The target is a MIP18 family-like domain-containing protein from Carnobacteriaceae.

Target sequence: MEQGIAYTGQAGQHKEELEEKLMNVMDTEIGLDIVNLGLIYGIDLDDAGLCNVRLTFTGAGCSCSEHILKGVHEQLEPLDFVNELKIKIVWSPAWVLDRITRYGRISLGINPGR

Starting binder sequence: GDSERLVRAAIRFLAYLIEDQVRDDRSYELGVAIDDEGVYIVFRRAALSLEEMVENAIRVAAELVRDQDNPEELLEEARELFEEVARQR

Co-folded model of the target and the binder:
């Protein structure tokens, strides 16, 4: 799957730490973390430490939206390279099943080819 | 619909930030912007009192609910929620 997180600005320097922290944030209705679920579309970090996270949700009926937003804030705001955090909740492009990583699909038991 | 669900999620997130200040003494200046792709929630570390942060959250909630079917009701619910969480010390 090639539909990962788009890292821009200085965010690529911190890719591993950002993903590690965001993997602690679970979509509790689905039972998978938001990185493997493909909810994070992009992370930008500028030279002043403004961290902009672009994310979405699965379907219109997801009731865990506030939990996910809490988790993103809790995991990223304490990072020493993050001075300000901005979250953009987007509805376009729509989330699609192909965004789930291979690990995520195995974990959930969803693999239409098997 | 979808916009009301996102607005309610945003309001609950603002309440969480108020709880975070009560629990960990971490303050934020809050902002919101809406465009055709989504809703921006901006929170920046700031030296605000709990009262100032609650007032800021209410102003942001007022902007979030402006275009909803029952904006006055949603805003009253948000205000009550923010004030309730601020009392939990």

All structures here, and all effects on binding, are computed predictions rather than measurements.

## Step 1: R12W and F13I

Q: What happens when the binder's first helix takes the swaps R12W and F13I?

A: The pair is predicted to impair binding. It trades a positive charge for a bulky indole, and an aromatic ring for a smaller, branched side chain. Neither this variant nor the starting design can be placed reliably on the target, so contacts cannot explain the result. The starting design remains the reference, the best design so far.

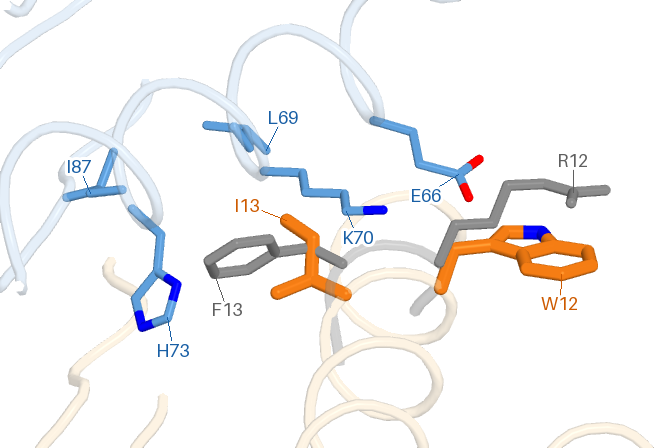
R12W and F13I near target Glu66, Leu69, Lys70 and His73, with old side chains in gray, new ones in orange and target residues in blue. Throughout, dashed lines are the polar contacts of just the one model drawn; the description keeps to bonds found in a majority of the models.

## Step 2: F13A and E37L

Q: How does the binder fare with F13A in that helix and E37L in a loop?

A: These swaps are predicted to destabilize the complex. Again the binding pose is too uncertain to interpret. Both variants so far remove binder Phe13, which hints that its ring is useful, but neither changes it alone. The reference stays.

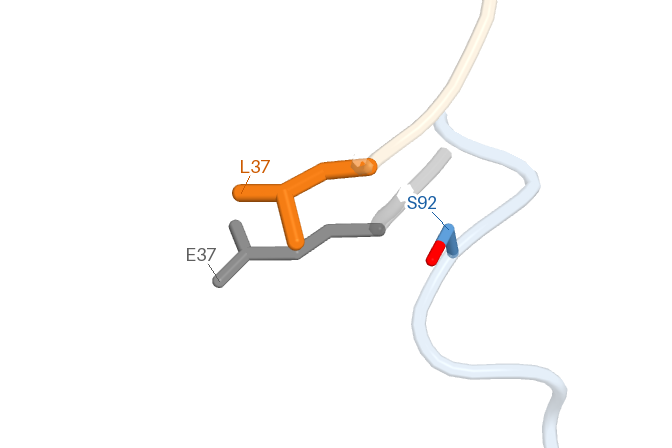
E37L near target Ser92, with the old binder laid onto the new pose.

## Step 3: Y40E

Q: What does Y40E, in the binder's second strand, do on its own?

A: It is predicted to improve binding greatly. The binder now takes a well-defined pose, in which its Glu40 lies against target Lys86 and Lys88 and forms a salt bridge with Lys86. Residues two apart on a strand point the same way, so these lysines make a positive patch that probably suits a carboxylate better than a tyrosine ring. This variant becomes the reference.

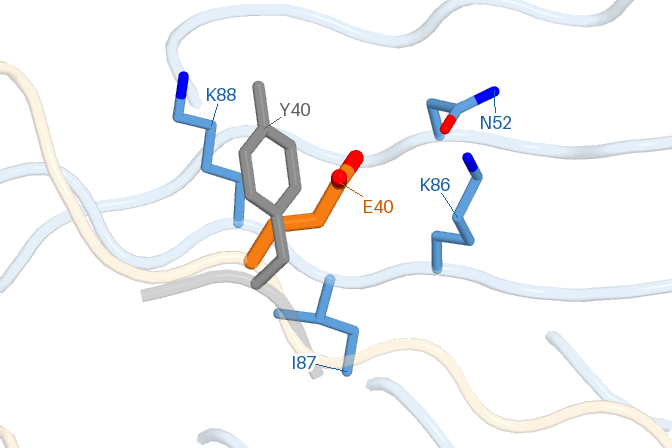
Y40E with target Asn52, Lys86, Ile87 and Lys88.

## Step 4: D2L and F43I

Q: What follows from D2L, in the binder's N-terminal loop, together with F43I in its second strand?

A: A large stabilization of the complex is predicted. Binder Asp2 has no lasting contact with the target, whereas Leu2 rests against target Trp91, a natural partner for a nonpolar side chain. Binder Phe43 touches target His73, Leu85 and Ile87. The smaller Ile43 keeps the His73 contact and makes a backbone hydrogen bond with Leu85, perhaps because the strands can now draw closer.

Elsewhere, binder Ala9, Tyr16 and Tyr28 gain contacts with target Ser65, Glu74 and His73 respectively, while binder Val39 loses touch with Trp91. Either swap could account for the gain, and both enter the reference.

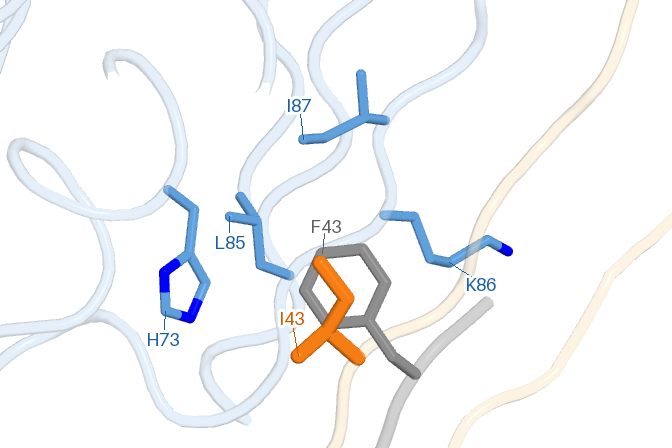
F43I with target His73, Leu85, Lys86 and Ile87.

## Step 5: Y16S and V42S

Q: What is the effect of two serines, Y16S in the binder's first helix and V42S in its second strand?

A: Together they are predicted to improve binding. Binder Tyr16 touches target Lys70, His73 and Glu74 and hydrogen-bonds to His73, while Ser16 meets only Lys70. Binder Val42 touches target Glu84 and Lys86, while Ser42 meets only Lys86. Binder Tyr28 also loses a hydrogen bond to His73.

These losses do not explain the gain. Small polar groups may sit more comfortably beside the target's charged side chains, but neither swap is tested alone. Both carry forward into the new reference.

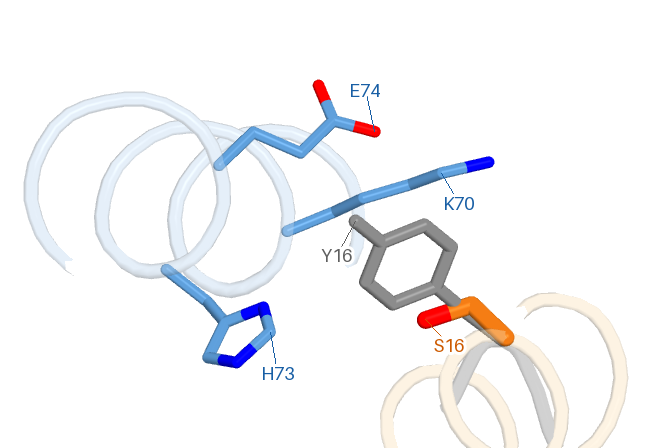
Y16S with target Lys70, His73 and Glu74.

## Step 6: L2I and E37F

Q: How does the complex respond to the binder loop swaps L2I and E37F?

A: Its predicted stability is about the same. Ile2 lies against target Trp91 as Leu2 does. Phe37 keeps the hydrogen bond that Glu37 makes with Trp91, and since that bond joins the two backbones, it probably depends little on the side chain. Neither swap is kept.

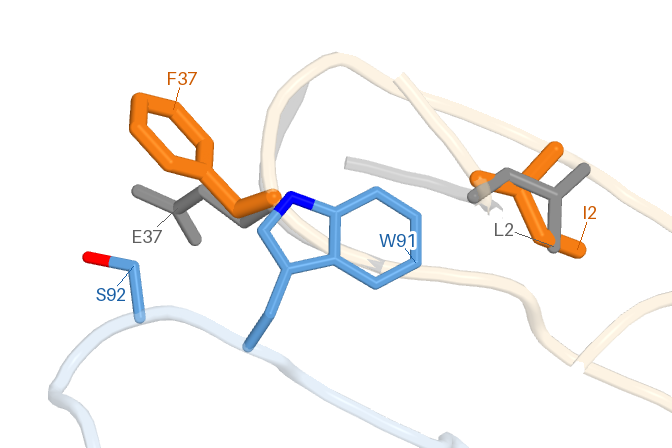
L2I and E37F with target Trp91 and Ser92.

## Step 7: Y28E and I41F

Q: What about Y28E in the binder's first strand, combined with I41F in its second?

A: Predicted binding hardly moves. Binder Tyr28 leans on target His73 and Glu77. Glu28 keeps the His73 contact and adds a hydrogen bond to it, but brings a negative charge close to Glu77. Binder Phe41 retains the backbone bond from Ile41 to target Ile87 and also reaches Leu69.

Binder Arg45 gains a hydrogen bond to target Asn83, but binder Leu6 parts from target Phe57 and Ile89, and binder Asp36 loses its backbone bond to Trp91. The gains and losses may cancel, and the reference stands.

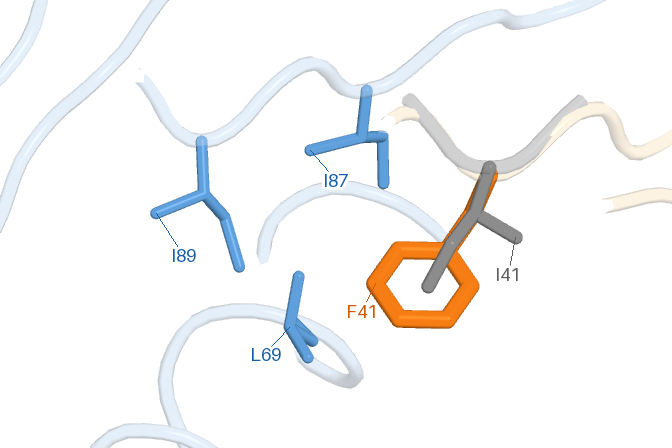
I41F with target Leu69, Ile87 and Ile89.

## Step 8: R5W and E37V

Q: What comes of pairing R5W in the binder's first helix with the loop swap E37V?

A: The complex is predicted to be about as stable as before. Binder Arg5 touches target Cys62, whereas Trp5 lies over Phe57, Ala60 and Gly61. Binder Val37 keeps the backbone bond to target Trp91 and adds contact with Ser92. The salt bridge from binder Arg12 to target Glu66 disappears, possibly offsetting the new packing. The reference is unchanged.

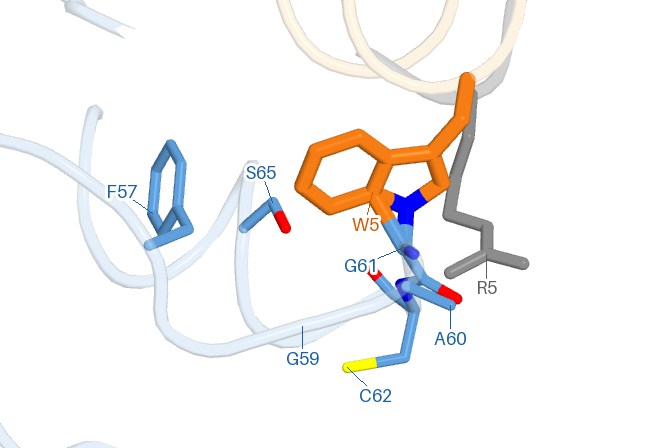
R5W with target Phe57, Ala60, Gly61 and Cys62.

## Step 9: L2D and I43Y

Q: Where do L2D, near the binder's N-terminus, and I43Y, in its second strand, leave the design?

A: They are predicted to impair binding severely. Asp2 gives up the contact that Leu2 makes with target Trp91. Tyr43 hydrogen-bonds to target His73 and touches His73, Leu85 and Ile87, but lacks the backbone bond from Ile43 to Leu85. The salt bridges from binder Arg12 to target Glu66 and from binder Glu40 to target Lys86 also go, as does the contact of binder Val39 with target Ile89.

This nearly reverses step 4. Both aromatic residues seen at position 43 lack the backbone bond, suggesting that a ring hinders strand pairing, though its effect cannot be separated from that of Asp2. Both swaps are dropped.

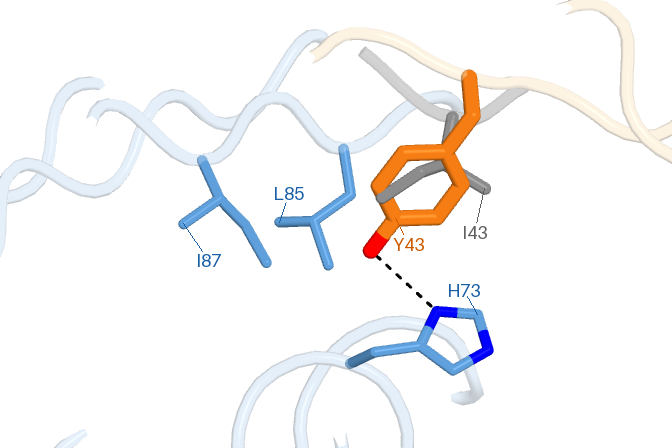
I43Y with target His73, Leu85 and Ile87.

## Step 10: E19Q and V85I

Q: What do E19Q and V85I, in the binder's first and third helices, do?

A: They leave predicted binding essentially unchanged. Neither position holds a persistent contact with the target, before or after. Binder Glu40 loses a hydrogen bond to target Asn52 at no evident cost. The reference stays.

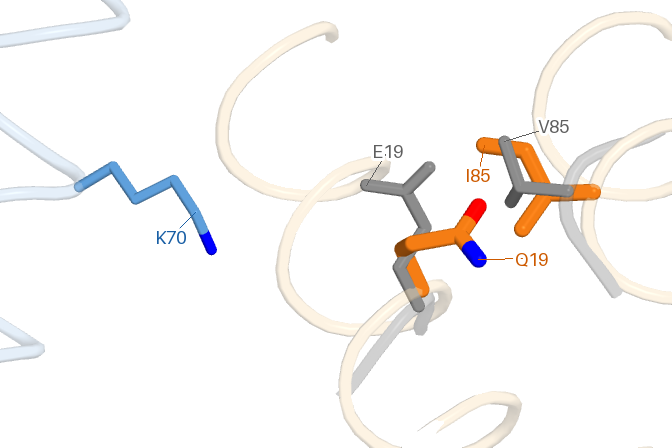
E19Q and V85I, shown with target Lys70.

## Step 11: E37V

Q: How does the loop swap E37V behave alone?

A: It is predicted neither to stabilize nor to destabilize the complex. Binder Val37 preserves the main-chain bond from Glu37 to target Trp91 and again touches Ser92. That extra contact therefore seems worth little, and the reference keeps Glu37.

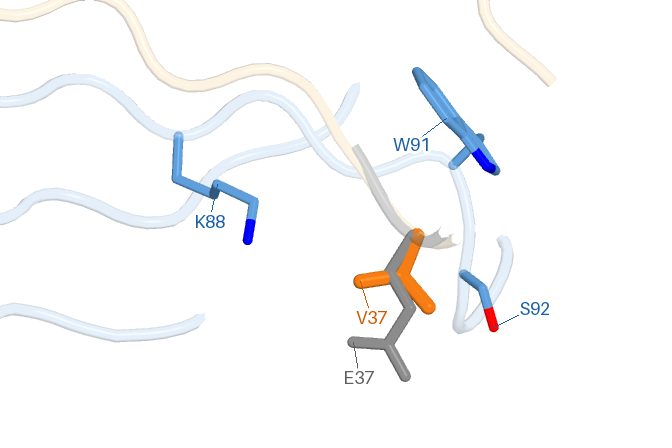
E37V with target Lys88, Trp91 and Ser92.

## Step 12: R5F

Q: What happens when R5F puts a phenyl ring on the binder's first helix?

A: Binding is predicted to stay much the same. Phe5 touches target Cys62, as Arg5 does, and extends to Gly61 and Ser63. These small residues may offer too little nonpolar surface to reward a ring. Arg5 is retained.

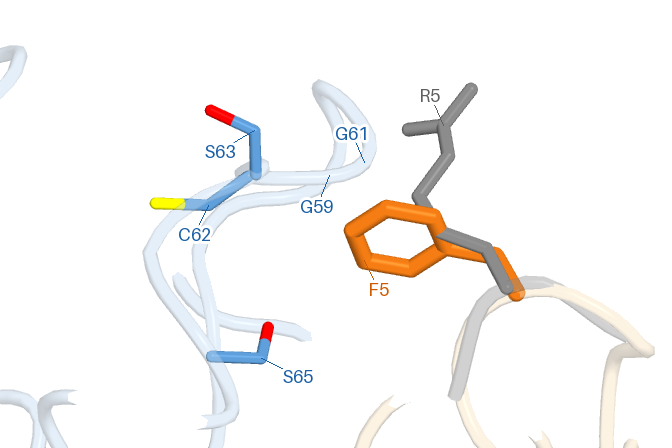
R5F with target Gly61, Cys62 and Ser63.

## Step 13: R26Q and R44K

Q: How do R26Q in a binder loop and R44K in the second strand compare with the reference?

A: No real difference in binding is predicted. Binder Arg26 only grazes target Glu77, so Gln26 has little to lose by letting go. Binder Lys44 keeps both the positive charge of Arg44 and its contact with target Glu84. The bond from binder Glu40 to target Asn52 is lost again. Neither swap carries forward.

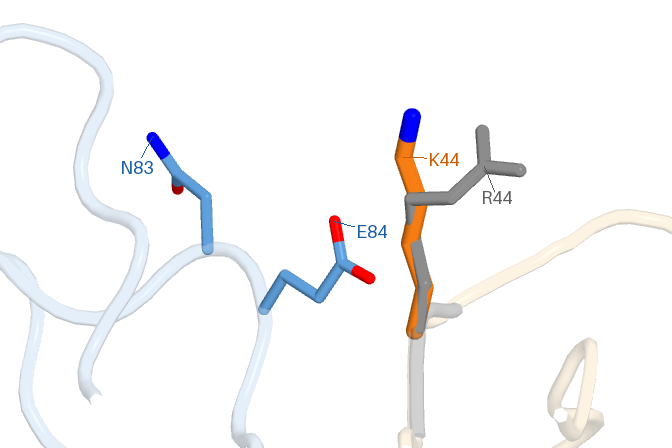
R44K with target Asn83 and Glu84.

## Step 14: D35Q

Q: What is the result of D35Q, which removes a charge from the binder's first strand?

A: Predicted stability holds level. The salt bridge from binder Asp35 to target Lys88 becomes a hydrogen bond from Gln35, so a neutral polar partner appears to be enough here. The reference keeps Asp35.

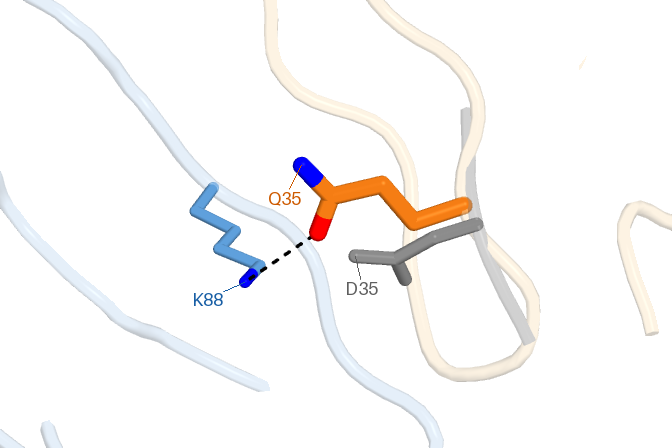
D35Q with target Lys88.

## Step 15: S16E and E19R

Q: What if S16E and E19R rearrange the charges on the binder's first helix?

A: The pair has little predicted effect on binding. Glu16 touches target Lys70 as Ser16 does, but no salt bridge appears despite their opposite charges. Arg19, like Glu19, makes no lasting target contact, and binder Glu40 loses its bond to target Asn52. The reference stands.

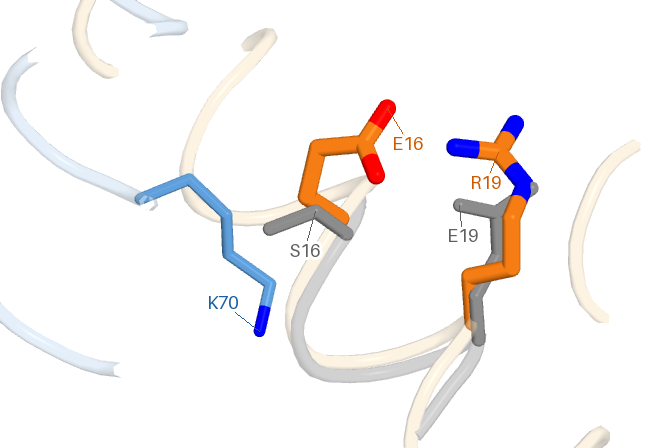
S16E and E19R with target Lys70.

## Step 16: L2I

Q: What does L2I do by itself in the binder's N-terminal loop?

A: The complex is predicted to be about equally stable. Both leucine and isoleucine sit against target Trp91, which suggests that the exact branching of this nonpolar side chain matters little. Leu2 stays.

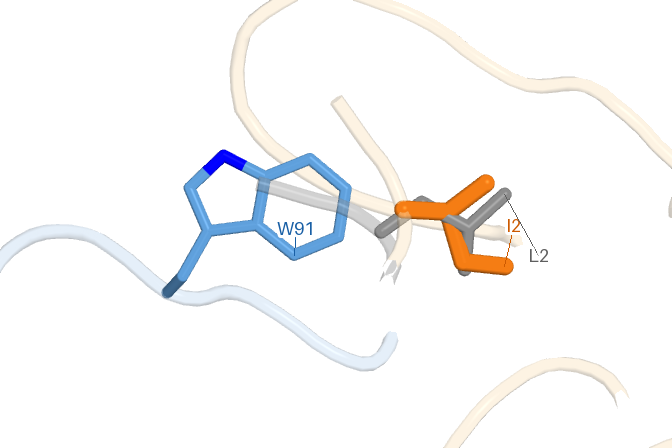
L2I with target Trp91.

## Step 17: E37F and S42Q

Q: How does the binder fare with the loop swap E37F plus S42Q in its second strand?

A: Predicted binding is comparable to that of the reference. Phe37 maintains the backbone bond to target Trp91, and Gln42 meets target Lys86 as Ser42 does. Binder Leu6 loses contact with target Phe57, and binder Glu40 its bond to target Asn52, without a clear penalty. Neither swap is adopted.

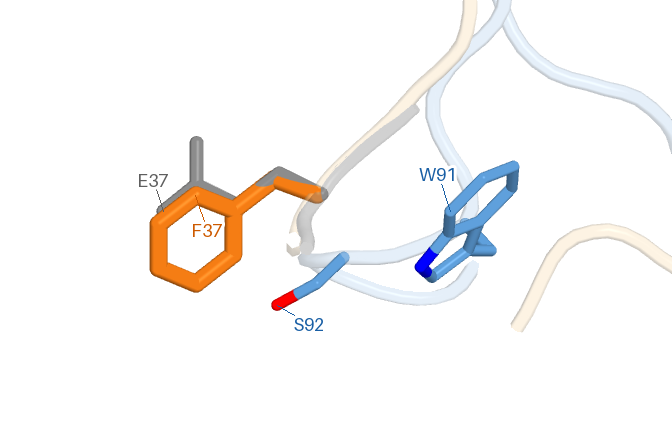
E37F with target Trp91 and Ser92.

## What this target wants from a binder

The best design is the reference from step 5. It carries D2L, Y16S, Y40E, V42S and F43I, has a confidently modelled interface, and is predicted to bind far better than the starting design.

Final binder sequence: GLSERLVRAAIRFLASLIEDQVRDDRSYELGVAIDDEGVEISIRRAALSLEEMVENAIRVAAELVRDQDNPEELLEEARELFEEVARQR

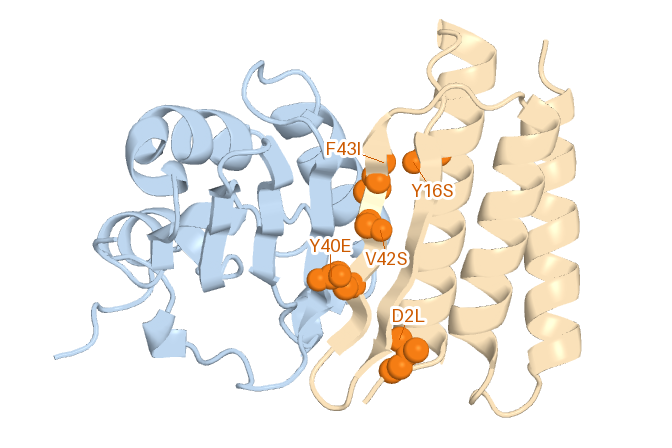
The whole final complex, with the target in pale blue, the binder in pale orange and side chains that differ from the start as orange spheres.

The predictions favor a binder that pairs a strand with the target's, through backbone bonds from binder positions 37, 39, 41 and 43 to target Trp91, Ile89, Ile87 and Leu85 respectively. On that strand they favor glutamate at 40, facing target Lys86 and Lys88, which is the only gain traced to a single swap. They also favor isoleucine at 43 together with leucine or isoleucine at 2, against target Trp91.

Around the strand, binder Leu6 meets target Phe57, Ile89 and Trp91, while binder Phe13, Leu17 and Tyr28 cover the target helix around His73. Binder Arg12, Asp35 and Arg45 form salt bridges with target Glu66, Lys88 and Glu77 respectively, though glutamine serves as well at 35. Polar, nonaromatic residues at binder positions 16 and 42, next to target lysines, are favored as a pair. Binder positions 5, 19, 26, 44 and 85 tolerate the swaps tried, and 37 accepts valine or phenylalanine.

The predictions argue against tyrosine at binder position 40, against aspartate at 2 combined with an aromatic ring at 43 and, more tentatively, against removing Phe13. Extra side-chain contact alone does not reliably improve predicted binding, which seems to depend more on matched charges and intact backbone pairing.